# Substitutions in an antibody Fv directed at an Hpt domain-containing protein

An arginine flanked by acidic side chains stands out on a largely helical surface of the target, an Hpt domain-containing protein from Eubacteriales. The binder is an antibody Fv. All structures and effects on binding are computed, not measured, and may be mistaken.

Target sequence: MNLRECYAAAAADYDDVMRRFMSENRVDRFLTMFLRDGSFELLCSAMDAGDYQDAFRAVHTIKGISMNLSLNALRDACIELTENLRAGTPDDRTQPCFDRVREEYHRTRAAIRSHLN

Starting Fv: VH: DVQLQESGPSLVKPSQTLSLTCSVTGDSIIYDRWSWIRKFPGNRLEYMGYVGYKGRTHYNPSLKSRISITRDTSKNQYYLDLNSVTTEDTATYYCANYYGEYWGQGTLVTVSA VL: DIVLTQSPATLSVTPGNSVSLSCRASQSIGQNLHWYQQKSHESPRLLIKYASRLESGIPSRFRGRGRGTRFRLSINSVETEDFGMYFCQQSRGKHLTFGGGTKLEIK

Backbone model:
Amino acid sequence: MNLRECYAAAAADYDDVMRRFMSENRVDRFLTMFLRDGSFELLCSAMDAGDYQDAFRAVHTIKGISMNLSLNALRDACIELTENLRAGTPDDRTQPCFDRVREEYHRTRAAIRSHLN
Amino acid sequence: DVQLQESGPSLVKPSQTLSLTCSVTGDSIIYDRWSWIRKFPGNRLEYMGYVGYKGRTHYNPSLKSRISITRDTSKNQYYLDLNSVTTEDTATYYCANYYGEYWGQGTLVTVSA
Amino acid sequence: DIVLTQSPATLSVTPGNSVSLSCRASQSIGQNLHWYQQKSHESPRLLIKYASRLESGIPSRFRGRGRGTRFRLSINSVETEDFGMYFCQQSRGKHLTFGGGTKLEIK
């Protein structure tokens, strides 16, 4: 799938990312870096261990990357979990918020892999 | 398309170890937690445990002296070992991801002399 | 252990009618309650997660509600493909548990 189709599949903003980078080759290089980034694995490990300070730092990193690449669905999910974890203690919304990040990350990752292969 | 497939023996003798493999295709197992669940005759489901991120495990307390769940990320597989089985361990065994989105077809294991 | 009690144990219904299934937790689990369907000779199928979030690909006639200790699964206008077992499952702690199930059968 081409880059525009990739962004549509990820519920992301193709026009915004192209305004920022001006080149599909540049976007492709940053999408490759996104696939190599370990922050999602760190987030998952921290959430499983109950280490919510590390979870906060990991999802905050994913949020920043997703904002820079205009990956809007993933960004929005990360914002929700970041705000939930900012208080320092989990509540009954923490796991649902994390599950939405997990879902959007997998959708986004699958779209990017399909595009770059 | 994540897919799961159980494999292993269908008949195990009492006191032996029940060993099953779940083969996962379509994505790497490093991105999720991976469970074993069993269904007894009479349609009762029992959650047995999971192996998760960095290989961390959690087991059903009623099984924790007998159960081991491990994974091999290079083969994209994870495993169930249940020691010292009895006829009460006769069940259909399922592999599934923790969130219940993907399930294997299930494998009936009969424990009988 | 968090005990989930499902009621009724069996529910007989004519296709086209609507039903509601109950799941009660022995302690508060927030929204950490999920619903599965299992038909004969099939694997369980996730219908609803976190009490009310409909899983992708599940028909909109399925609807979940509840928080804390009381949860319900509704099926509007039951179809013949809906008959089978329904299980609730909680994920509040690391030790997950299932309810005893409700059998939905044709009247």

Binder residues are marked HC (heavy chain) or LC (light chain), and unmarked residues belong to the target. Numbering is sequential along each chain. Each step modifies the reference, the best design so far, and is compared with it.

## Step 1: HC Y31L + LC G30S

HC Y31 in CDR-H1 rests against F40, H106 and R109, while LC G30 in CDR-L1 grazes D92. With leucine and serine in their places, predicted affinity rises, and the pair enters the reference.

The leucine keeps H106 and R109, and the serine hydrogen-bonds to D92. The HC G26 backbone gains a hydrogen bond to R113, although the links from HC Y50 to D48 and LC R53 to E103 disappear. Either substitution could supply the gain.

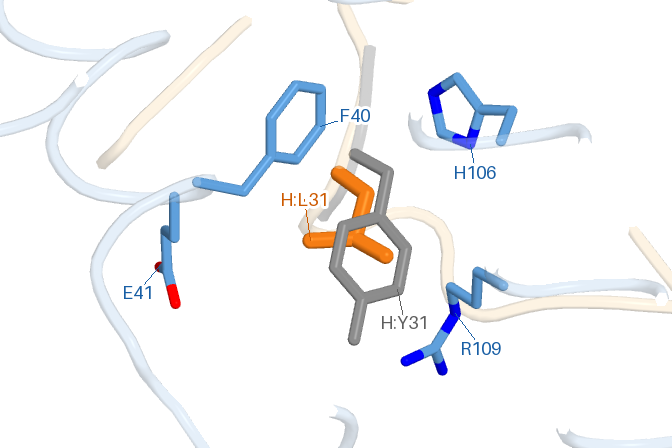
HC Y31L beside F40, E41, H106 and R109, with the old side chain gray, the new one orange and target residues blue. Each close-up shows one of several predicted models, with close polar atoms joined by dashes; the text goes by what most predictions agree on, which may be fewer bonds.

## Step 2: HC G26Y + LC K49R

HC G26 in CDR-H1 holds R113 through its backbone. Framework residue LC K49 forms salt bridges with D99 and E103, close to R102. Substituting tyrosine and arginine lowers predicted affinity.

The tyrosine only brushes R113, and the arginine bridges to E103 but not D99. Glycine may allow a backbone shape that tyrosine disfavors, though either lost interaction could matter.

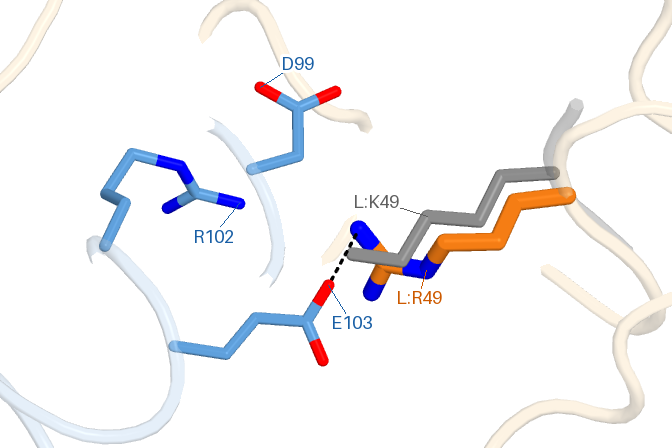
LC K49R with D99, R102 and E103.

## Step 3: LC E55R

Arginine replaces LC E55, a CDR-L2 glutamate lying near the similarly charged E103. Predicted affinity rises, and the substitution is carried forward.

The arginine makes no persistent target contact, so the benefit probably comes from relieving repulsion beside an acidic patch.

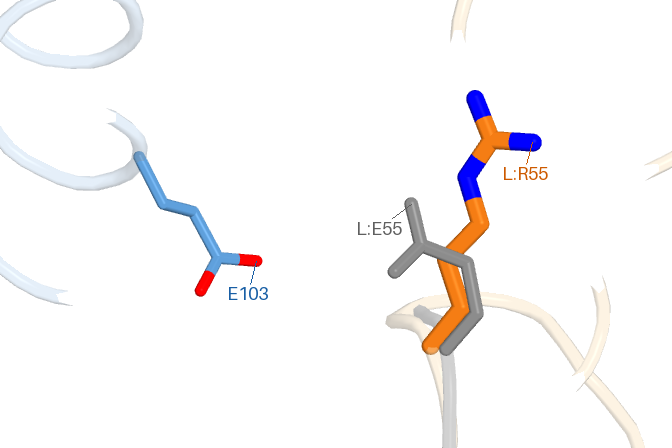
LC E55R with E103.

## Step 4: HC D27W + HC Y53Q

HC D27 in CDR-H1 pairs with R109 and R113, and HC Y53 in CDR-H2 covers C44, S45 and D48. When they become tryptophan and glutamine, predicted affinity falls.

The glutamine keeps those neighbors and adds a backbone hydrogen bond to D48. The tryptophan merely skims R102 and H106, and HC G26 releases R113. Losing the salt bridges is a plausible cost.

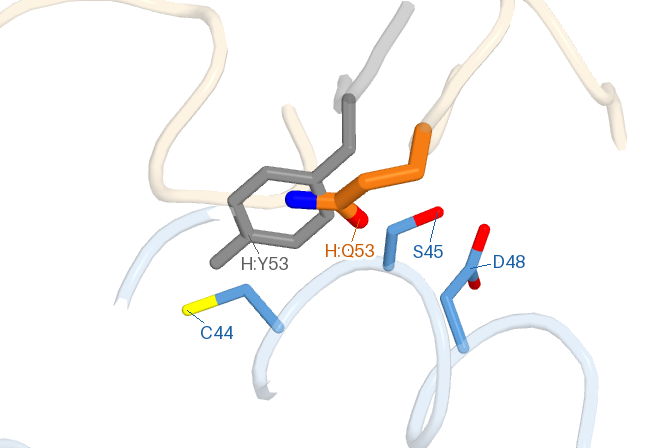
HC Y53Q with C44, S45 and D48.

## Step 5: HC E101D

HC E101 in CDR-H3, which bridges to R102 but lies near the acidic D99, is shortened to aspartate. Predicted affinity is essentially unchanged, and the reference keeps glutamate.

Aspartate preserves the bridge and no longer sits close to D99, suggesting that this particular repulsion costs little.

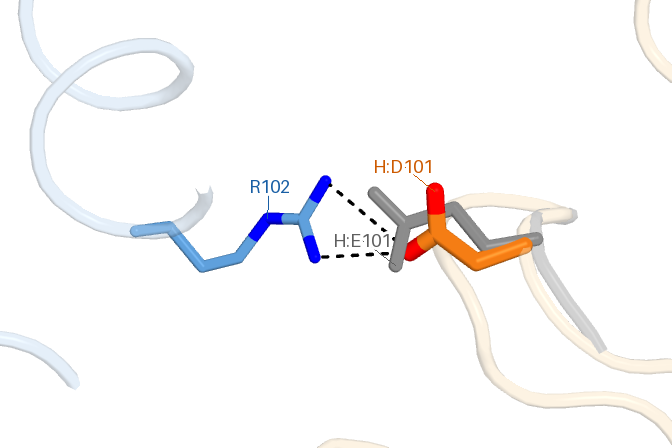
HC E101D with R102.

## Step 6: HC Y53F + LC R53Q

Phenylalanine replaces HC Y53 over C44, S45 and D48. Glutamine replaces LC R53 in CDR-L2, which bridges to D99, hydrogen-bonds to the P96 backbone and leans on P96 and R100. Predicted affinity falls sharply.

The phenylalanine retains the ring's contacts, whereas the glutamine hardly reaches P96. This points to the lost arginine, although a cost from removing the tyrosine hydroxyl cannot be excluded.

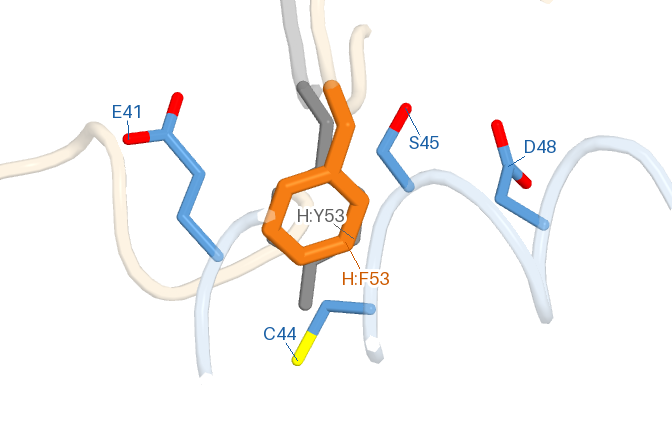
HC Y53F with E41, C44, S45 and D48.

## Step 7: HC R33K + LC Q31M

HC R33 in CDR-H1 forms a salt bridge with D48, while LC Q31 in CDR-L1 has no lasting target contact. Lysine and methionine bring a rise in predicted affinity, and both join the reference.

The lysine maintains the bridge, and the methionine settles against D92. The added packing may explain the gain, but neither substitution is tested alone.

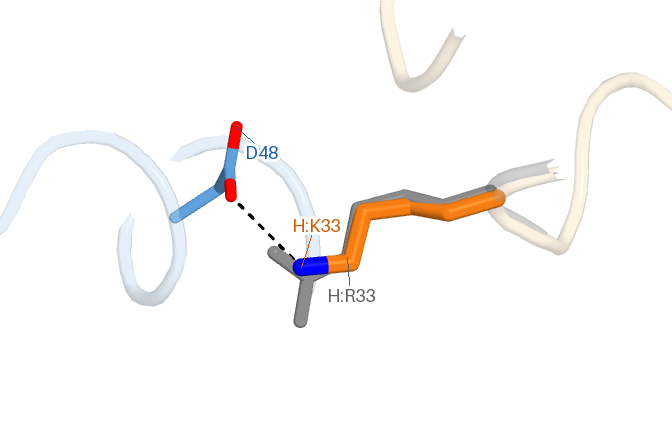
HC R33K with D48.

## Step 8: HC Y53V

The HC Y53 ring, spanning C44, S45 and D48, gives way to valine. Predicted affinity falls.

Valine reaches C44 and S45 but not D48. HC L31 trades R109 for F40 and E41, and HC G26 loses its bond to R113. A short, branched side chain seems to cover this helix less well and may shift the neighboring loop.

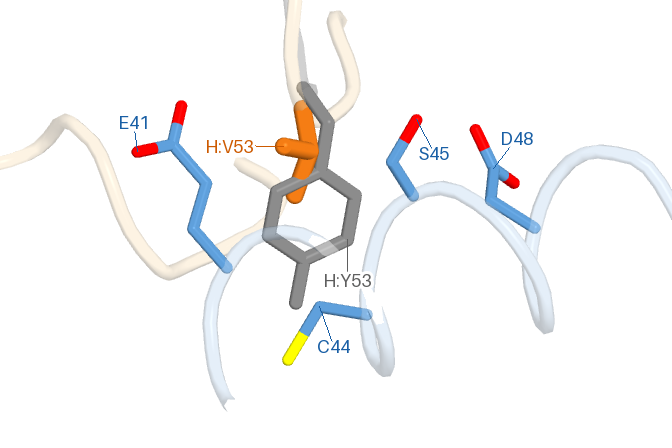
HC Y53V with E41, C44, S45 and D48.

## Step 9: HC L31Y

HC L31, now resting on R109, reverts to the original tyrosine. The result is a fall in predicted affinity.

Tyrosine touches F40 as well as R109, so the contacts do not explain the loss. The reversal does show that leucine is favored in this background, and suggests that it contributes to the gain in step 1.

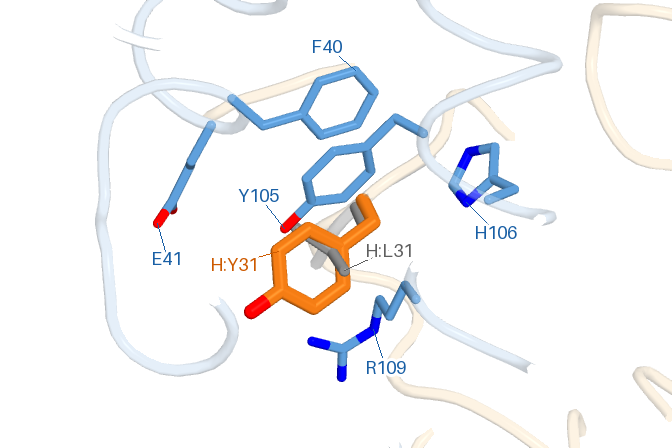
HC L31Y with F40, E41, Y105, H106 and R109.

## Step 10: HC Y99D

Aspartate replaces HC Y99, which lies against R102 from CDR-H3. Predicted affinity drops.

The new side chain keeps that contact and adds a salt bridge to R102, but it also approaches the target's D99. Repulsion, loss of aromatic surface and the cost of stripping water from a carboxylate may together outweigh the bridge.

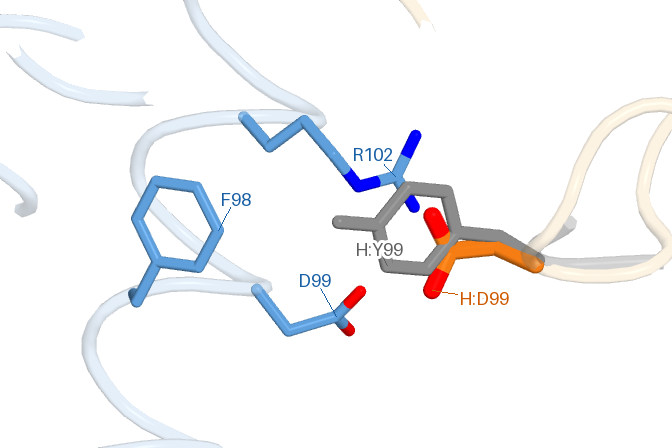
HC Y99D with the target's F98, D99 and R102.

## Step 11: HC D27Y

HC D27, the charged partner of R109 and R113, becomes tyrosine. Predicted affinity falls below that of the reference.

The tyrosine instead lies against H106 and hydrogen-bonds to it, while the HC G26 bond to R113 is lost. As with tryptophan in step 4, an aromatic ring appears to be a poor exchange for an acid facing these arginines.

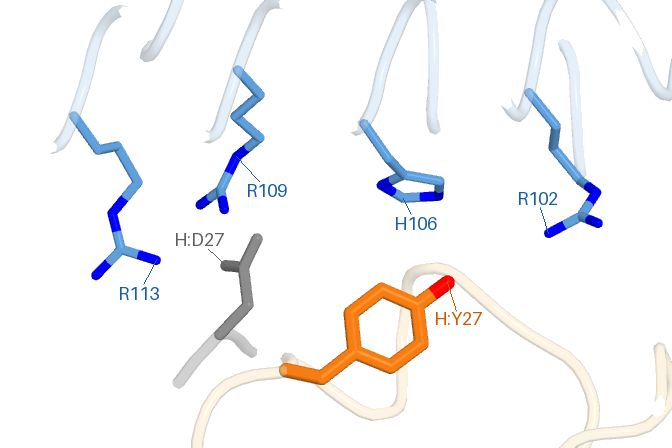
HC D27Y with R102, H106, R109 and R113.

## Step 12: HC Y53S + LC Y50H

HC Y53 covers C44, S45 and D48, and LC Y50 in CDR-L2 lies across Q95, P96 and D99. With serine and histidine at these positions, predicted affinity falls.

The serine retains only S45. The histidine keeps P96 and D99, hydrogen-bonding to the latter, but loses Q95. Reduced packing at either site probably outweighs the polar gains.

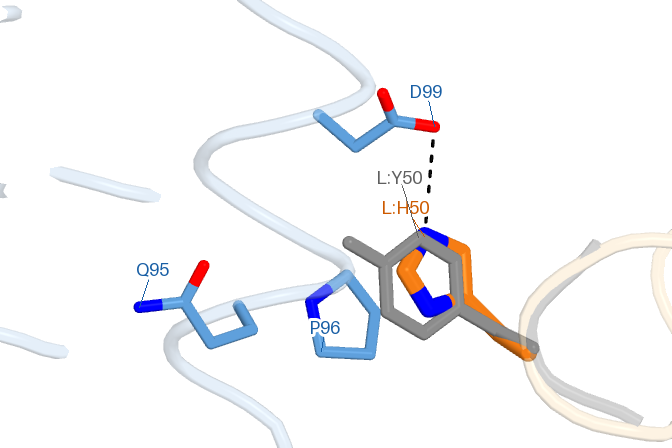
LC Y50H with Q95, P96 and D99.

## Step 13: LC M31H + LC R53E

Histidine replaces LC M31, which rests on D92, and glutamate replaces LC R53, which engages D99 and the P96 backbone near R100. Predicted affinity declines.

The histidine contacts D92 and P96 and hydrogen-bonds to the D92 backbone, and HC D32 gains a bridge to R102. The glutamate, however, only grazes P96 and does not pair with R100. The missing arginine interactions are the likelier cause.

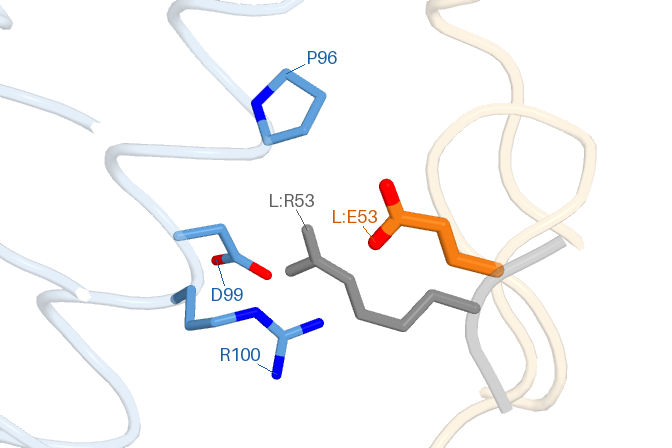
LC R53E with P96, D99 and R100.

## Step 14: LC Y50K + LC R53V

LC Y50 and LC R53 both engage P96 and D99, with the tyrosine also reaching Q95. Changing them to lysine and valine makes predicted affinity fall.

The lysine makes only glancing contact with Q95 and D99, and the valine has no stable partner. LC S30 also loses its hydrogen bond to D92, and LC K49 its bridge to D99, suggesting a wider loosening of the light chain's hold.

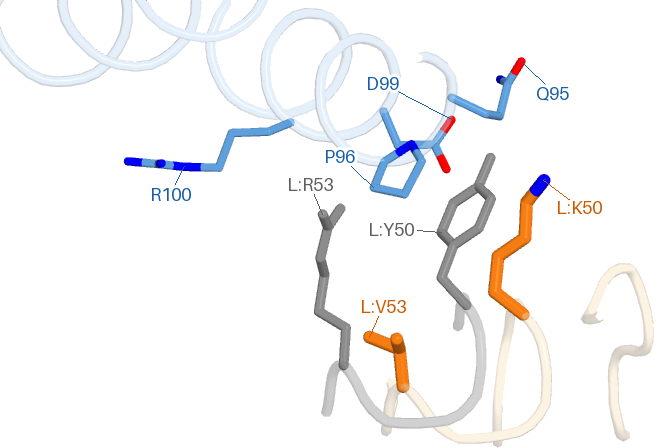
LC Y50K + LC R53V with Q95, P96, D99 and R100.

## Step 15: HC Y99W + LC R53E

HC Y99, against R102, becomes tryptophan, while LC R53, bonded to D99 and the P96 backbone, becomes glutamate. Predicted affinity falls.

The larger ring spreads over F98, D99 and R102, but the glutamate puts negative charge beside D99. Turning attraction into repulsion probably dominates, and the effect of tryptophan alone remains unknown.

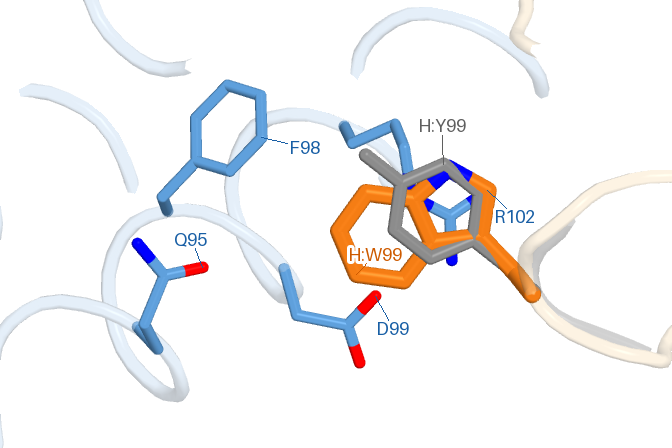
HC Y99W with Q95, F98, D99 and R102.

## Step 16: LC Y50K

Lysine replaces LC Y50 over Q95, P96 and D99, this time with LC R53 intact. Predicted affinity goes down.

As in step 14, lysine scarcely meets Q95 and D99, and the LC S30 bond to D92 and LC K49 bridge to D99 vanish. This substitution alone thus produces those losses. The ring likely provides a seat for the light chain that a flexible cation cannot.

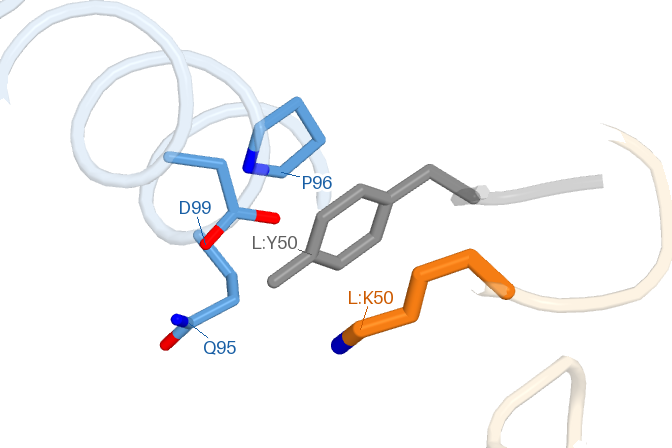
LC Y50K with Q95, P96 and D99.

## Step 17: HC Y53M + HC Y99Q

Methionine takes the place of HC Y53 on C44, S45 and D48, and glutamine that of HC Y99 on R102. Together they lower predicted affinity.

The glutamine still meets R102, while the methionine keeps C44 and S45 but misses D48, as valine does. Flexible chains may replace the broad rings poorly, though the two effects cannot be separated.

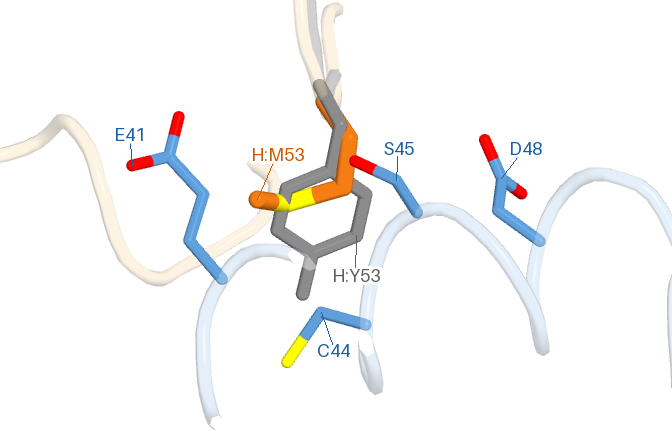
HC Y53M with E41, C44, S45 and D48.

## The resulting design: HC Y31L + HC R33K + LC G30S + LC Q31M + LC E55R

The best design is the reference established in step 7, which also carries the substitutions from steps 1 and 3. Its predicted affinity is far above that of the starting Fv, and its interface is modelled with confidence.

Final Fv: VH: DVQLQESGPSLVKPSQTLSLTCSVTGDSIILDKWSWIRKFPGNRLEYMGYVGYKGRTHYNPSLKSRISITRDTSKNQYYLDLNSVTTEDTATYYCANYYGEYWGQGTLVTVSA VL: DIVLTQSPATLSVTPGNSVSLSCRASQSISMNLHWYQQKSHESPRLLIKYASRLRSGIPSRFRGRGRGTRFRLSINSVETEDFGMYFCQQSRGKHLTFGGGTKLEIK

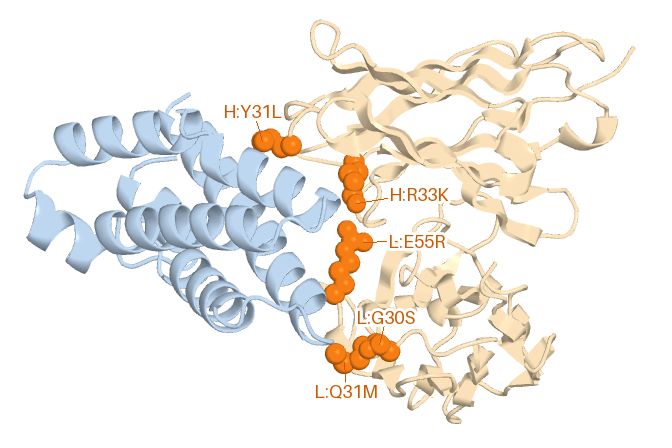
The whole final complex, with the target pale blue, the binder pale orange and side chains that differ from the start shown as orange spheres.

## What this target wants from a binder

The predictions favor charges matched to each patch. R109 and R113 are best served by aspartate at HC 27, supported by the HC G26 backbone. R102 accepts either glutamate or aspartate at HC 101, and D48 pairs with lysine at HC 33. The acidic D99 and E103 suit a basic light-chain face, with LC K49 and LC R53 present and no acid at LC 55. Every replacement of LC R53 accompanies lower predicted affinity, although none is tested alone.

For packing, the predictions favor tyrosine at HC 53 over C44, S45 and D48, at HC 99 against R102, and at LC 50 across Q95, P96 and D99. Leucine is preferred to tyrosine at HC 31. Around D92, the favored design combines a hydrogen bond from LC S30, packing from LC M31 and a salt bridge from framework residue LC R67.

The predictions argue against aromatic residues at HC 27, smaller or more flexible replacements for these tyrosines, and new acids near the target's D99, even when the change offers an extra hydrogen bond or salt bridge.